# Side-chain replacements in a minibinder against an E2 enzyme

The target was a eukaryotic N-terminal E2 ubiquitin-conjugating enzyme.

Target sequence: MAARYTRRLQKELGEIQRAAPAGLEIGEVTNLEHWTIGVLGAKDTLYEGEKFQLHFKFPTQYPLEAPEVTFVGNHIPMHPHIYSNGHICLSILYDGWSPVLSVQSVCLSILSMLSSSPVKERPADNDTYVKNAKGRSPKDTKWWFHDDKV

Starting binder sequence: QIREEIQILFEELRDFIPDSMSEEDQREVEQLERDFDAGRSVLRRAERYADRLEKKAESDEDEDEEYREDLQYLLRLLRWLLKALEAYEASR

Predicted structure:
């Protein structure tokens, strides 16, 4: 059980450390089940020069099941699909997950979502959502993905 | 693209099986992968393999929980492989 996702995660970690995409920085990984990845806002976007932290928590069934991915720290990006508690409304983290996706592809998708936004604002239901989440995993949320492909 | 997804799924199968399942399972996955890489159709053989494992899961109810969990994980991974293989065959 633990050995199989350990091998997958060690392979993914090595790939990121060897050839991290622009805008991604991986911190020290002392517990393979929990990663913190820095994301730098892309040039010529609303987030240029801003630094954010993503936290990944891997379930024992990874990669068949999606990792839990949230923004953490004191600087959570203002975005129509990102809640103030760090929860992220992006389909690949939930019902759009596939075992062919990786930590790197998730990070790049999140960076793409940030880069494509024309506005900095919270989701309209932010306060209600955050109150009702009560520290629960975002994977327990029944997400509605309104036109997030456009 | 679909071909690459299938190769990723075979890689995950290879990494899973030596740690958790039998030498027979290893040989089956290795043969499927080799034949796929050679351009052969493997969809029906993969389907038959998944069917055998499903029957094994039904008959092995008294096995320990770790074995049952590993078998279910393998079946879930094979179902992803079958979906990808079906799409690949339709696109050829």
């Amino acid at each position: 059980m633990a050995a199989r996702y350990t091998r997958r995660l060690q392979k993914e970690l090595g790939e990121i450390q060897r050839a991290a995409p622009a805008g991604l920085e991986i911190g020290e990984v002392t517990n393979l089940e929990h990663w913190t990845i820095g994301v730098l806002g892309a040039k010529d976007t609303l987030y240029e020069g801003e630094k954010f932290q993503l936290h990944f928590k891997f379930p024992t069934q990874y990669p068949l099941e999606a990792p839990e991915v949230t923004f953490v720290g004191n600087h959570i990006p203002m975005h129509p699909h990102i809640y103030s508690n760090g929860h992220i409304c992006l389909s690949i983290l939930y019902d759009g997950w596939s075992p062919v996706l990786s930590v790197q592809s998730v990070c790049l998708s999140i960076l793409s979502m940030l880069s494509s936004s024309p506005v900095k604002e919270r989701p309209a239901d932010n306060d209600t959502y955050v109150k009702n989440a009560k520290g629960r995993s975002p994977k327990d949320t029944k997400w509605w993905f309104h036109d997030d492909k456009v | 693209q679909i071909r690459e997804e299938i190769q990723i799924l075979f890689e995950e199968l290879r990494d899973f099986i030596p740690d958790s399942m039998s030498e027979e399972d290893q040989r089956e996955v290795e043969q499927l992968e080799r034949d796929f890489d050679a351009g052969r159709s493997v969809l029906r053989r993969a389907e038959r393999y998944a069917d055998r494992l499903e029957k094994k899961a039904e008959s092995d109810e008294d096995e320990d929980e770790e074995y049952r969990e590993d078998l279910q994980y393998l079946l879930r991974l094979l179902r992803w492989l079958l979906k990808a293989l079906e799409a690949y065959e339709a696109s050829r």

No experiments stand behind the structures or binding outcomes described here; all are computed predictions.

## Phe16 to Gln

Versus the starting design, the Phe16 to Gln variant was predicted to be the stronger binder. In binder helix 1, both residues lay against target Arg4, while binder Asp19 lost its salt bridge to target Arg7. A polar amide may have suited this charged surface better than a benzene ring. This variant became the running best.

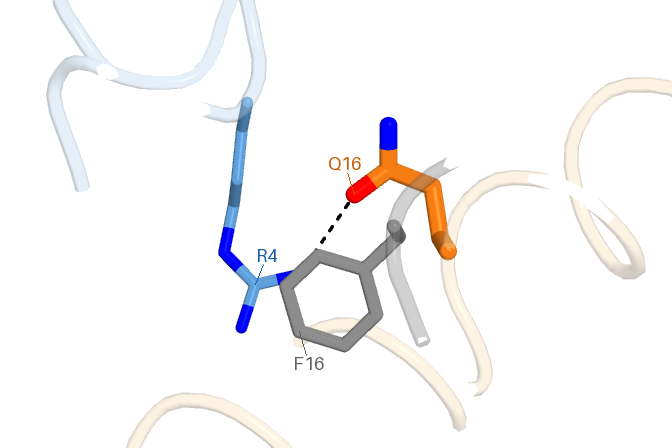
Phe16 to Gln beside target Arg4, with the old side chain in gray, the new one in orange and the target residue in blue. Here and below, any dashes link polar atoms that lie close in one sampled model; only those that persist from model to model count as bonds in the text.

## Glu63 to Met and Asp70 to Asn

The mutant combining Glu63 to Met and Asp70 to Asn was expected to bind more avidly than the running best. Binder position 63, in a loop, had no lasting target contact either way. In helix 4, Asn70 hydrogen-bonded to target Arg4 where Asp70 had formed a salt bridge. These contacts did not explain the gain, and neither replacement was tested alone. Both were carried forward.

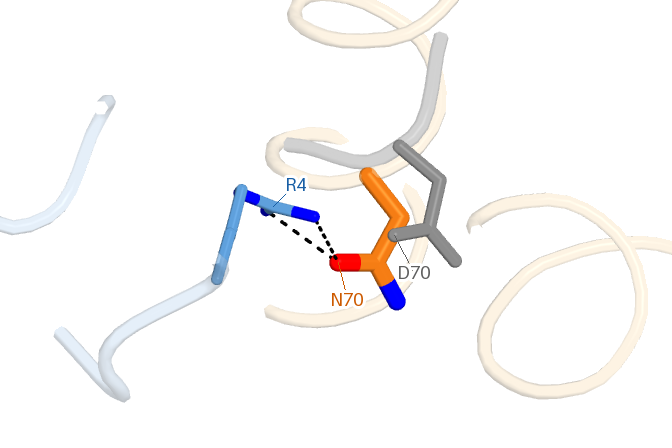
Asp70 to Asn beside target Arg4.

## Leu77 to Ile

The predicted effect of Leu77 to Ile on affinity was detrimental. Both side chains reached from helix 4 to target Leu64. Isoleucine branches nearer the backbone, which may have fitted the helix or this nonpolar contact less well. Leu77 was retained.

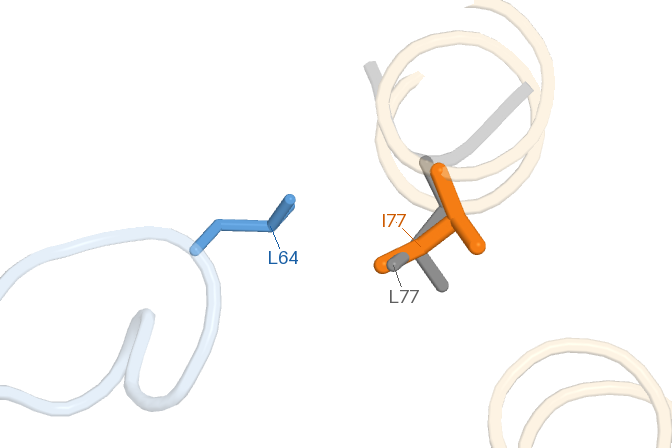
Leu77 to Ile beside target Leu64.

## Glu5 to Asp

Versus the running best, the Glu5 to Asp variant was predicted to bind equally well. The shorter acid in helix 1 still rested against target Val100, suggesting that glutamate's extra length was dispensable. The replacement was not adopted.

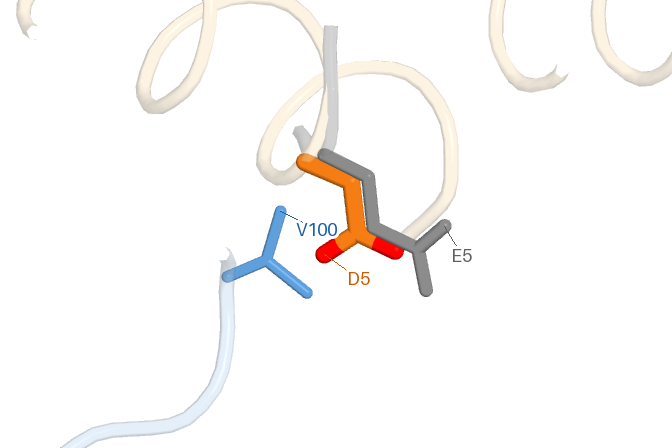
Glu5 to Asp beside target Val100.

## Asn70 to Met

The Asn70 to Met mutant was expected to bind less avidly than the running best. Asparagine had hydrogen-bonded to target Arg4, whereas methionine only grazed it. The arginine probably benefited from an oxygen acceptor, which the methionine side chain lacks. Asn70 stayed.

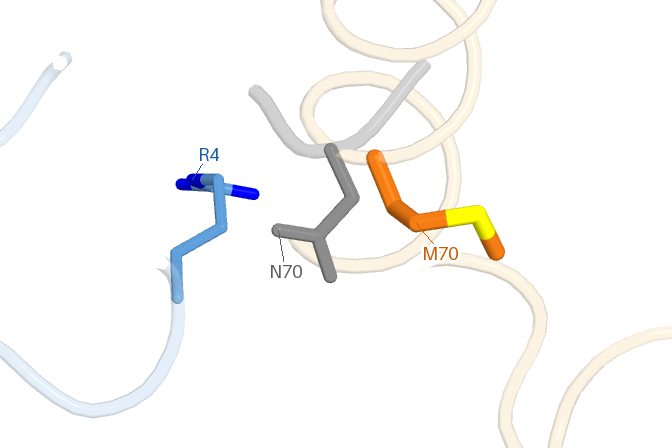
Asn70 to Met beside target Arg4.

## Arg76 to Ile

The computed effect of Arg76 to Ile on affinity was strongly detrimental. This helix 4 position contacted target Leu64 before and after, and binder Gln16 gained contact with target Arg4, so the contacts left the loss unexplained. In the starting design, Arg76 had also reached target Gln61 and Glu65, hinting that its length and charge mattered. It was retained.

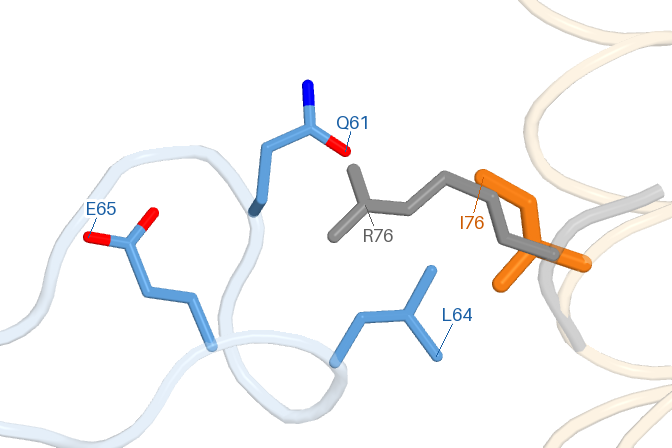
Arg76 to Ile with target Gln61, Leu64 and Glu65.

## Glu69 to Ala

Versus the running best, the Glu69 to Ala variant was predicted to be the weaker binder. Glu69, in helix 4, had touched target Met1 and shared a backbone hydrogen bond with target Arg4. Alanine held no persistent contact, a loss that apparently outweighed binder Gln16 settling against target Arg4. Glu69 was kept.

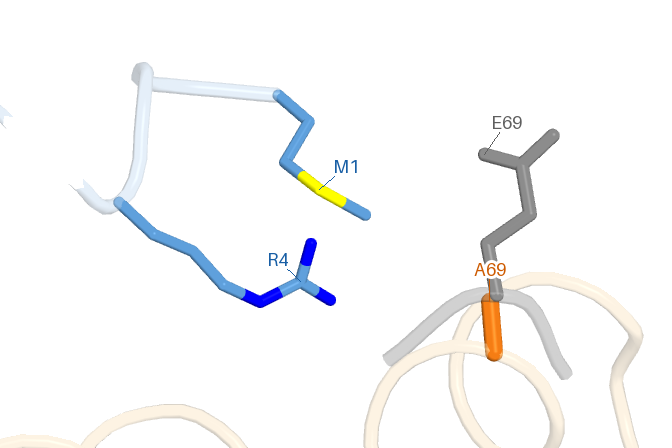
Glu69 to Ala with target Met1 and Arg4.

## Glu5 to Val and Asp15 to Gln

The mutant combining Glu5 to Val and Asp15 to Gln was expected to bind far less avidly than the running best. In helix 1, Glu5 had touched target Val100, while Asp15 had lain against target Arg7, shared a backbone hydrogen bond with it and formed a salt bridge to target Lys11. The variant could not be placed reliably on the target, so its contacts were unknown and neither replacement could be singled out. Both were discarded.

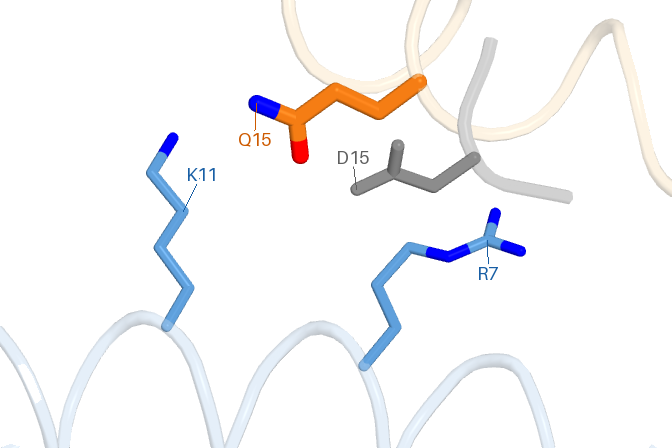
Asp15 to Gln with target Arg7 and Lys11.

## Arg76 to Tyr

The predicted effect of Arg76 to Tyr on affinity was strongly detrimental. Tyrosine kept the contact with target Leu64 and added target Pro99, and binder Gln16, Tyr73 and Leu77 also gained contacts. However, binder Leu9, Glu12 and Asp15 no longer nestled against target Pro99, Pro63 and Arg7, respectively. The ring may have shifted the binder at the expense of helix 1, and like isoleucine it removed the positive charge. Arg76 stayed.

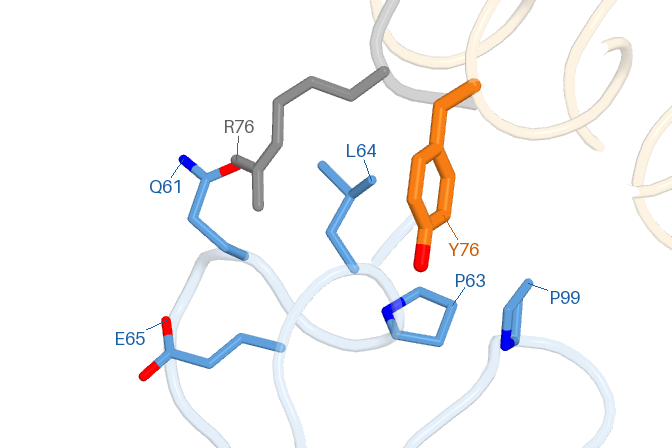
Arg76 to Tyr with target Gln61, Pro63, Leu64, Glu65 and Pro99.

## Glu5 to Tyr

Versus the running best, the Glu5 to Tyr variant was predicted to be a much weaker binder. Glutamate had rested against target Val100, but tyrosine gave no trustworthy model of the complex. Since aspartate had been tolerated, added bulk or lost negative charge were plausible causes. Glu5 was retained.

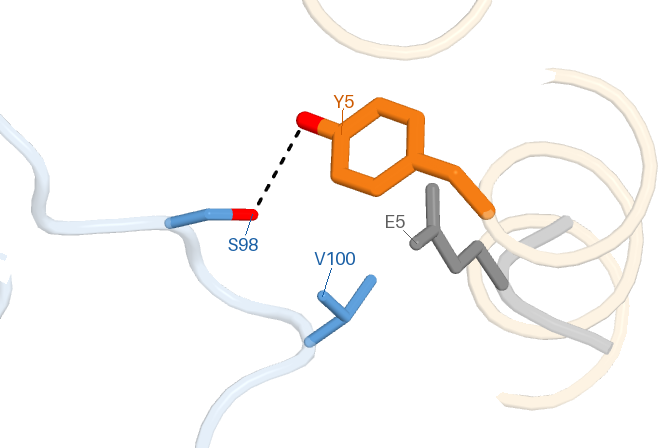
Glu5 to Tyr with target Ser98 and Val100.

## Asp19 to Arg and Tyr73 to Ala

The mutant combining Asp19 to Arg and Tyr73 to Ala was expected to bind less avidly than the running best. The charge reversal in helix 1 removed a salt bridge to target Arg7. In helix 4, Tyr73 had covered target Arg4, Gln61 and Leu64, whereas alanine only brushed Arg4 and Leu64. Among other shifts, binder Asp15 switched its salt bridge from target Lys11 to Arg7. Either replacement could have caused the decline, and neither was kept.

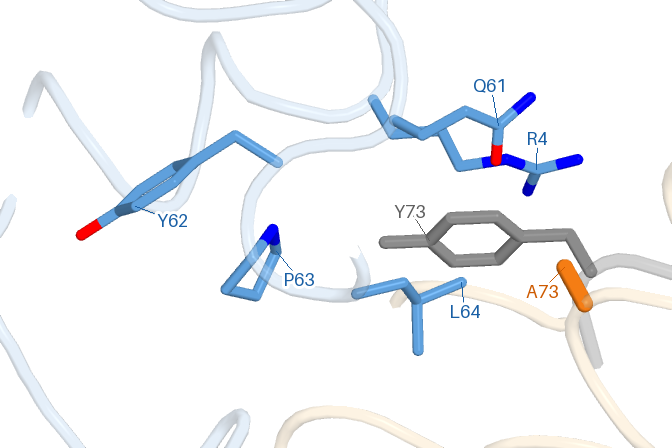
Tyr73 to Ala with target Arg4, Gln61, Tyr62, Pro63 and Leu64.

## Asp15 to Phe

The computed effect of Asp15 to Phe on affinity was beneficial. Phenylalanine gave up the salt bridge to target Lys11, preserved the contact and backbone hydrogen bond with target Arg7, and also reached target Arg8. A broad ring lying along these arginines was apparently worth more than the charge pair. This variant became the running best.

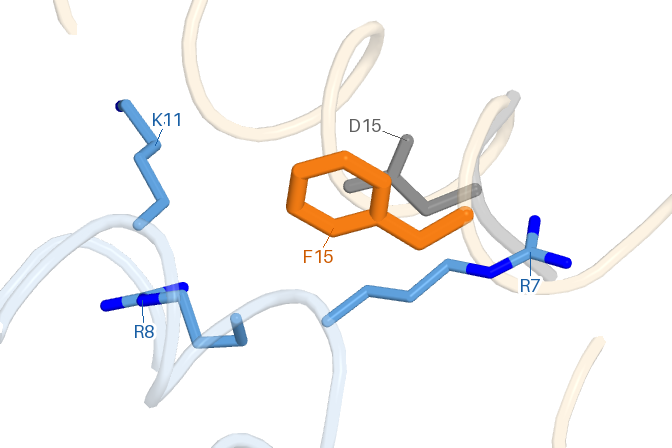
Asp15 to Phe with target Arg7, Arg8 and Lys11.

## Glu69 to Leu and Arg76 to Gln

Versus the running best, the variant with Glu69 to Leu and Arg76 to Gln was predicted to bind much more weakly. Binder position 69 only skimmed target Met1 and Arg4 with either residue. Gln76 stayed against target Leu64 but lacked the hydrogen bond that Arg76 made to target Gln61 in the running best. The result fitted a preference for arginine, although Leu69 may have contributed. Both replacements were dropped.

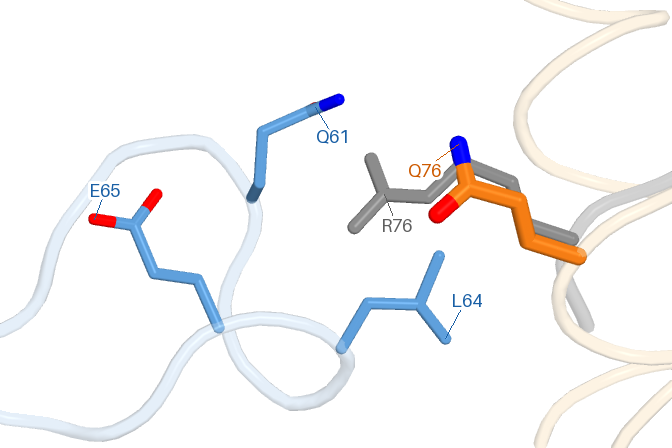
Arg76 to Gln with target Gln61, Leu64 and Glu65.

## Glu11 to Asp and Glu12 to Asp

The mutant combining Glu11 to Asp and Glu12 to Asp was expected to bind about as well as the running best. These helix 1 positions kept their respective salt bridges to target Lys11 and Arg8 but lost their close packing with target Lys11 and Pro63. Binder Phe15 gained contact with target Lys11, and binder Tyr73 hydrogen-bonded to the backbone of target Tyr62, while binder Arg76 lost its bond to target Gln61. Gains and losses may have balanced. The running best was unchanged.

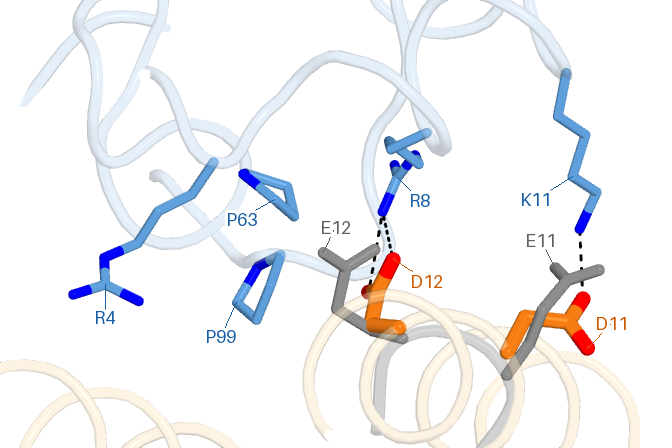
Glu11 to Asp and Glu12 to Asp with target Arg4, Arg8, Lys11, Pro63 and Pro99.

## Glu12 to Asp

The predicted effect of Glu12 to Asp alone on affinity was detrimental. The salt bridge to target Arg8 again survived, the contact with target Pro63 was lost, and binder Phe15 and Tyr73 made the same gains. Glutamate's reach therefore seemed useful. Binder Asp11 may have offset its loss in the preceding variant, although the contacts did not show how. Glu12 stayed.

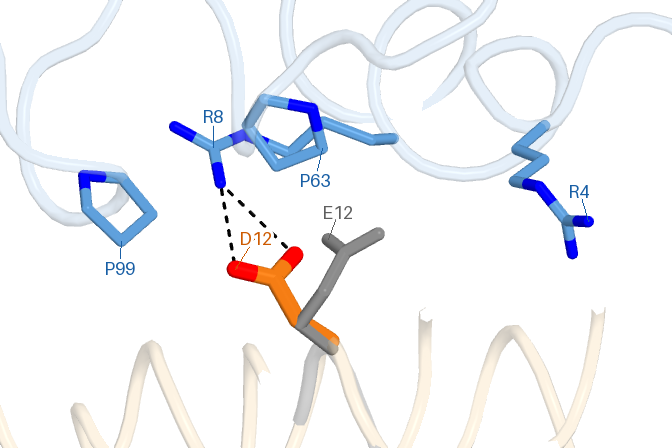
Glu12 to Asp with target Arg4, Arg8, Pro63 and Pro99.

## Glu4 to Arg

Versus the running best, the Glu4 to Arg variant was predicted to be an equally good binder. Neither residue at this helix 1 position engaged the target persistently, which probably explained the tolerance, although binder Arg76 lost its hydrogen bond to target Gln61. The replacement was not adopted.

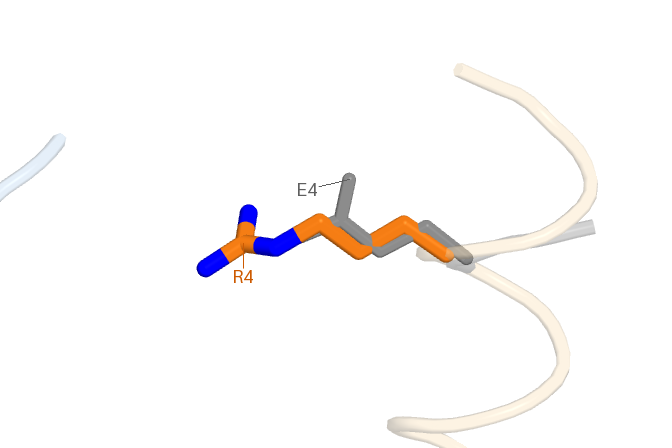
Glu4 to Arg in the binder, with no target residue near enough to draw.

## Tyr73 to Ser

The Tyr73 to Ser mutant was expected to bind less avidly than the running best. Tyrosine had spanned target Arg4, Gln61 and Leu64 and hydrogen-bonded to the Gln61 backbone, whereas serine offered only a hydrogen bond to Gln61. Helix 1 contacts also shifted, with binder Leu9 leaving target Pro99. A hydroxyl apparently could not substitute for the ring's surface. Tyr73 was retained.

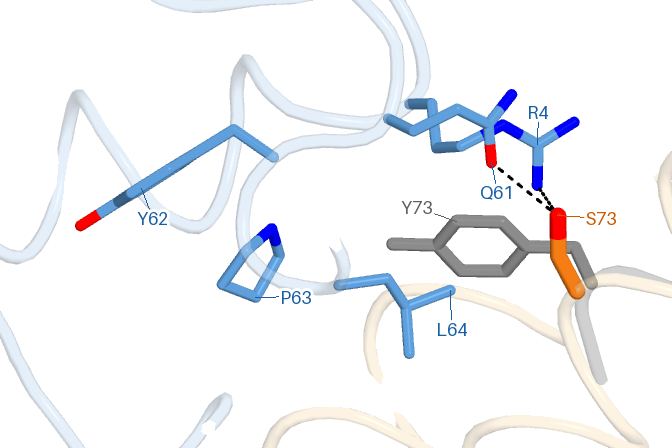
Tyr73 to Ser with target Arg4, Gln61, Tyr62, Pro63 and Leu64.

## Leu13 to Ala and Leu75 to Ile

The computed effect of Leu13 to Ala with Leu75 to Ile on affinity was strongly detrimental. Neither position, in helices 1 and 4 respectively, had a lasting target contact before or after. Nevertheless, target Arg7 lost its backbone hydrogen bond with binder Phe15 and its salt bridge to binder Asp19. Either replacement may have disturbed the binder's internal packing, and neither was kept.

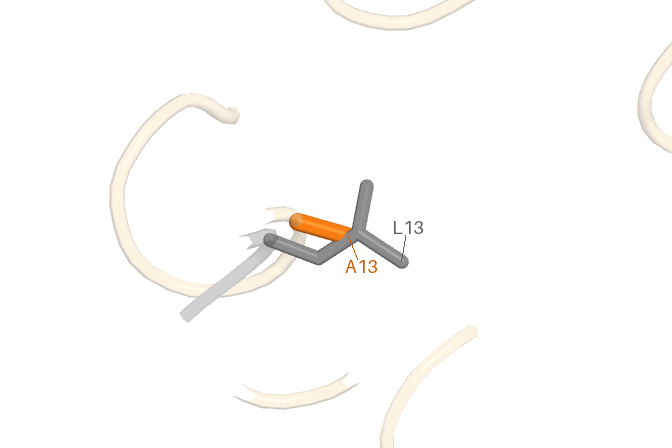
Leu13 to Ala, with no target residue near enough to draw.

## The final design

The best design overall carried Asp15 to Phe, Phe16 to Gln, Glu63 to Met and Asp70 to Asn. It was predicted to bind far more strongly than the starting design, and its interface was modelled with confidence.

Final binder sequence: QIREEIQILFEELRFQIPDSMSEEDQREVEQLERDFDAGRSVLRRAERYADRLEKKAESDEDMDEEYRENLQYLLRLLRWLLKALEAYEASR

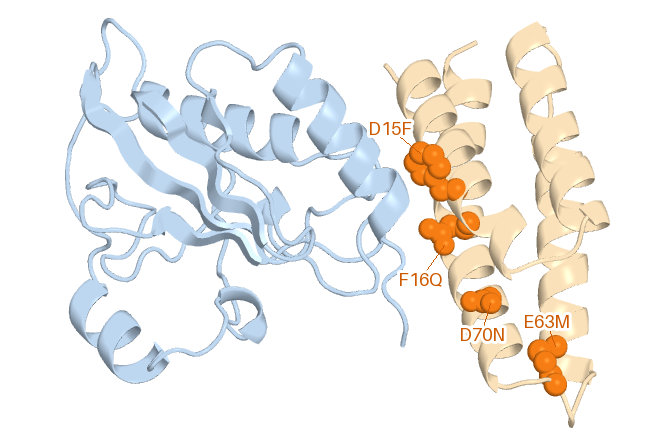
The final complex, with the target in pale blue, the binder in pale orange and side chains that differ from the start as orange spheres.

## What the predictions favored

Against the target's basic stretch, the predictions favored acids mixed with aromatic and neutral polar side chains. Binder Glu11, Glu12 and Asp19 paired with target Lys11, Arg8 and Arg7, respectively. A ring at binder position 15 suited target Arg7 and Arg8, while amides at positions 16 and 70 hydrogen-bonded to target Arg4.

At the target loop around Gln61 and Leu64, they favored a large aromatic at binder position 73, arginine at 76 and leucine at 77. Binder Glu5, Ile8, Leu9 and Trp80 covered target Ser98 through Val100; of these, only position 5 was varied, and either acid served there.

The predictions argued most strongly against replacing binder Arg76, placing tyrosine at position 5, combining Val5 with Gln15, and combining Ala13 with Ile75, even though the last pair made no lasting target contact. They also disfavored shortening Glu12 alone, trimming Glu69 or Tyr73, and placing methionine at position 70 or isoleucine at 77.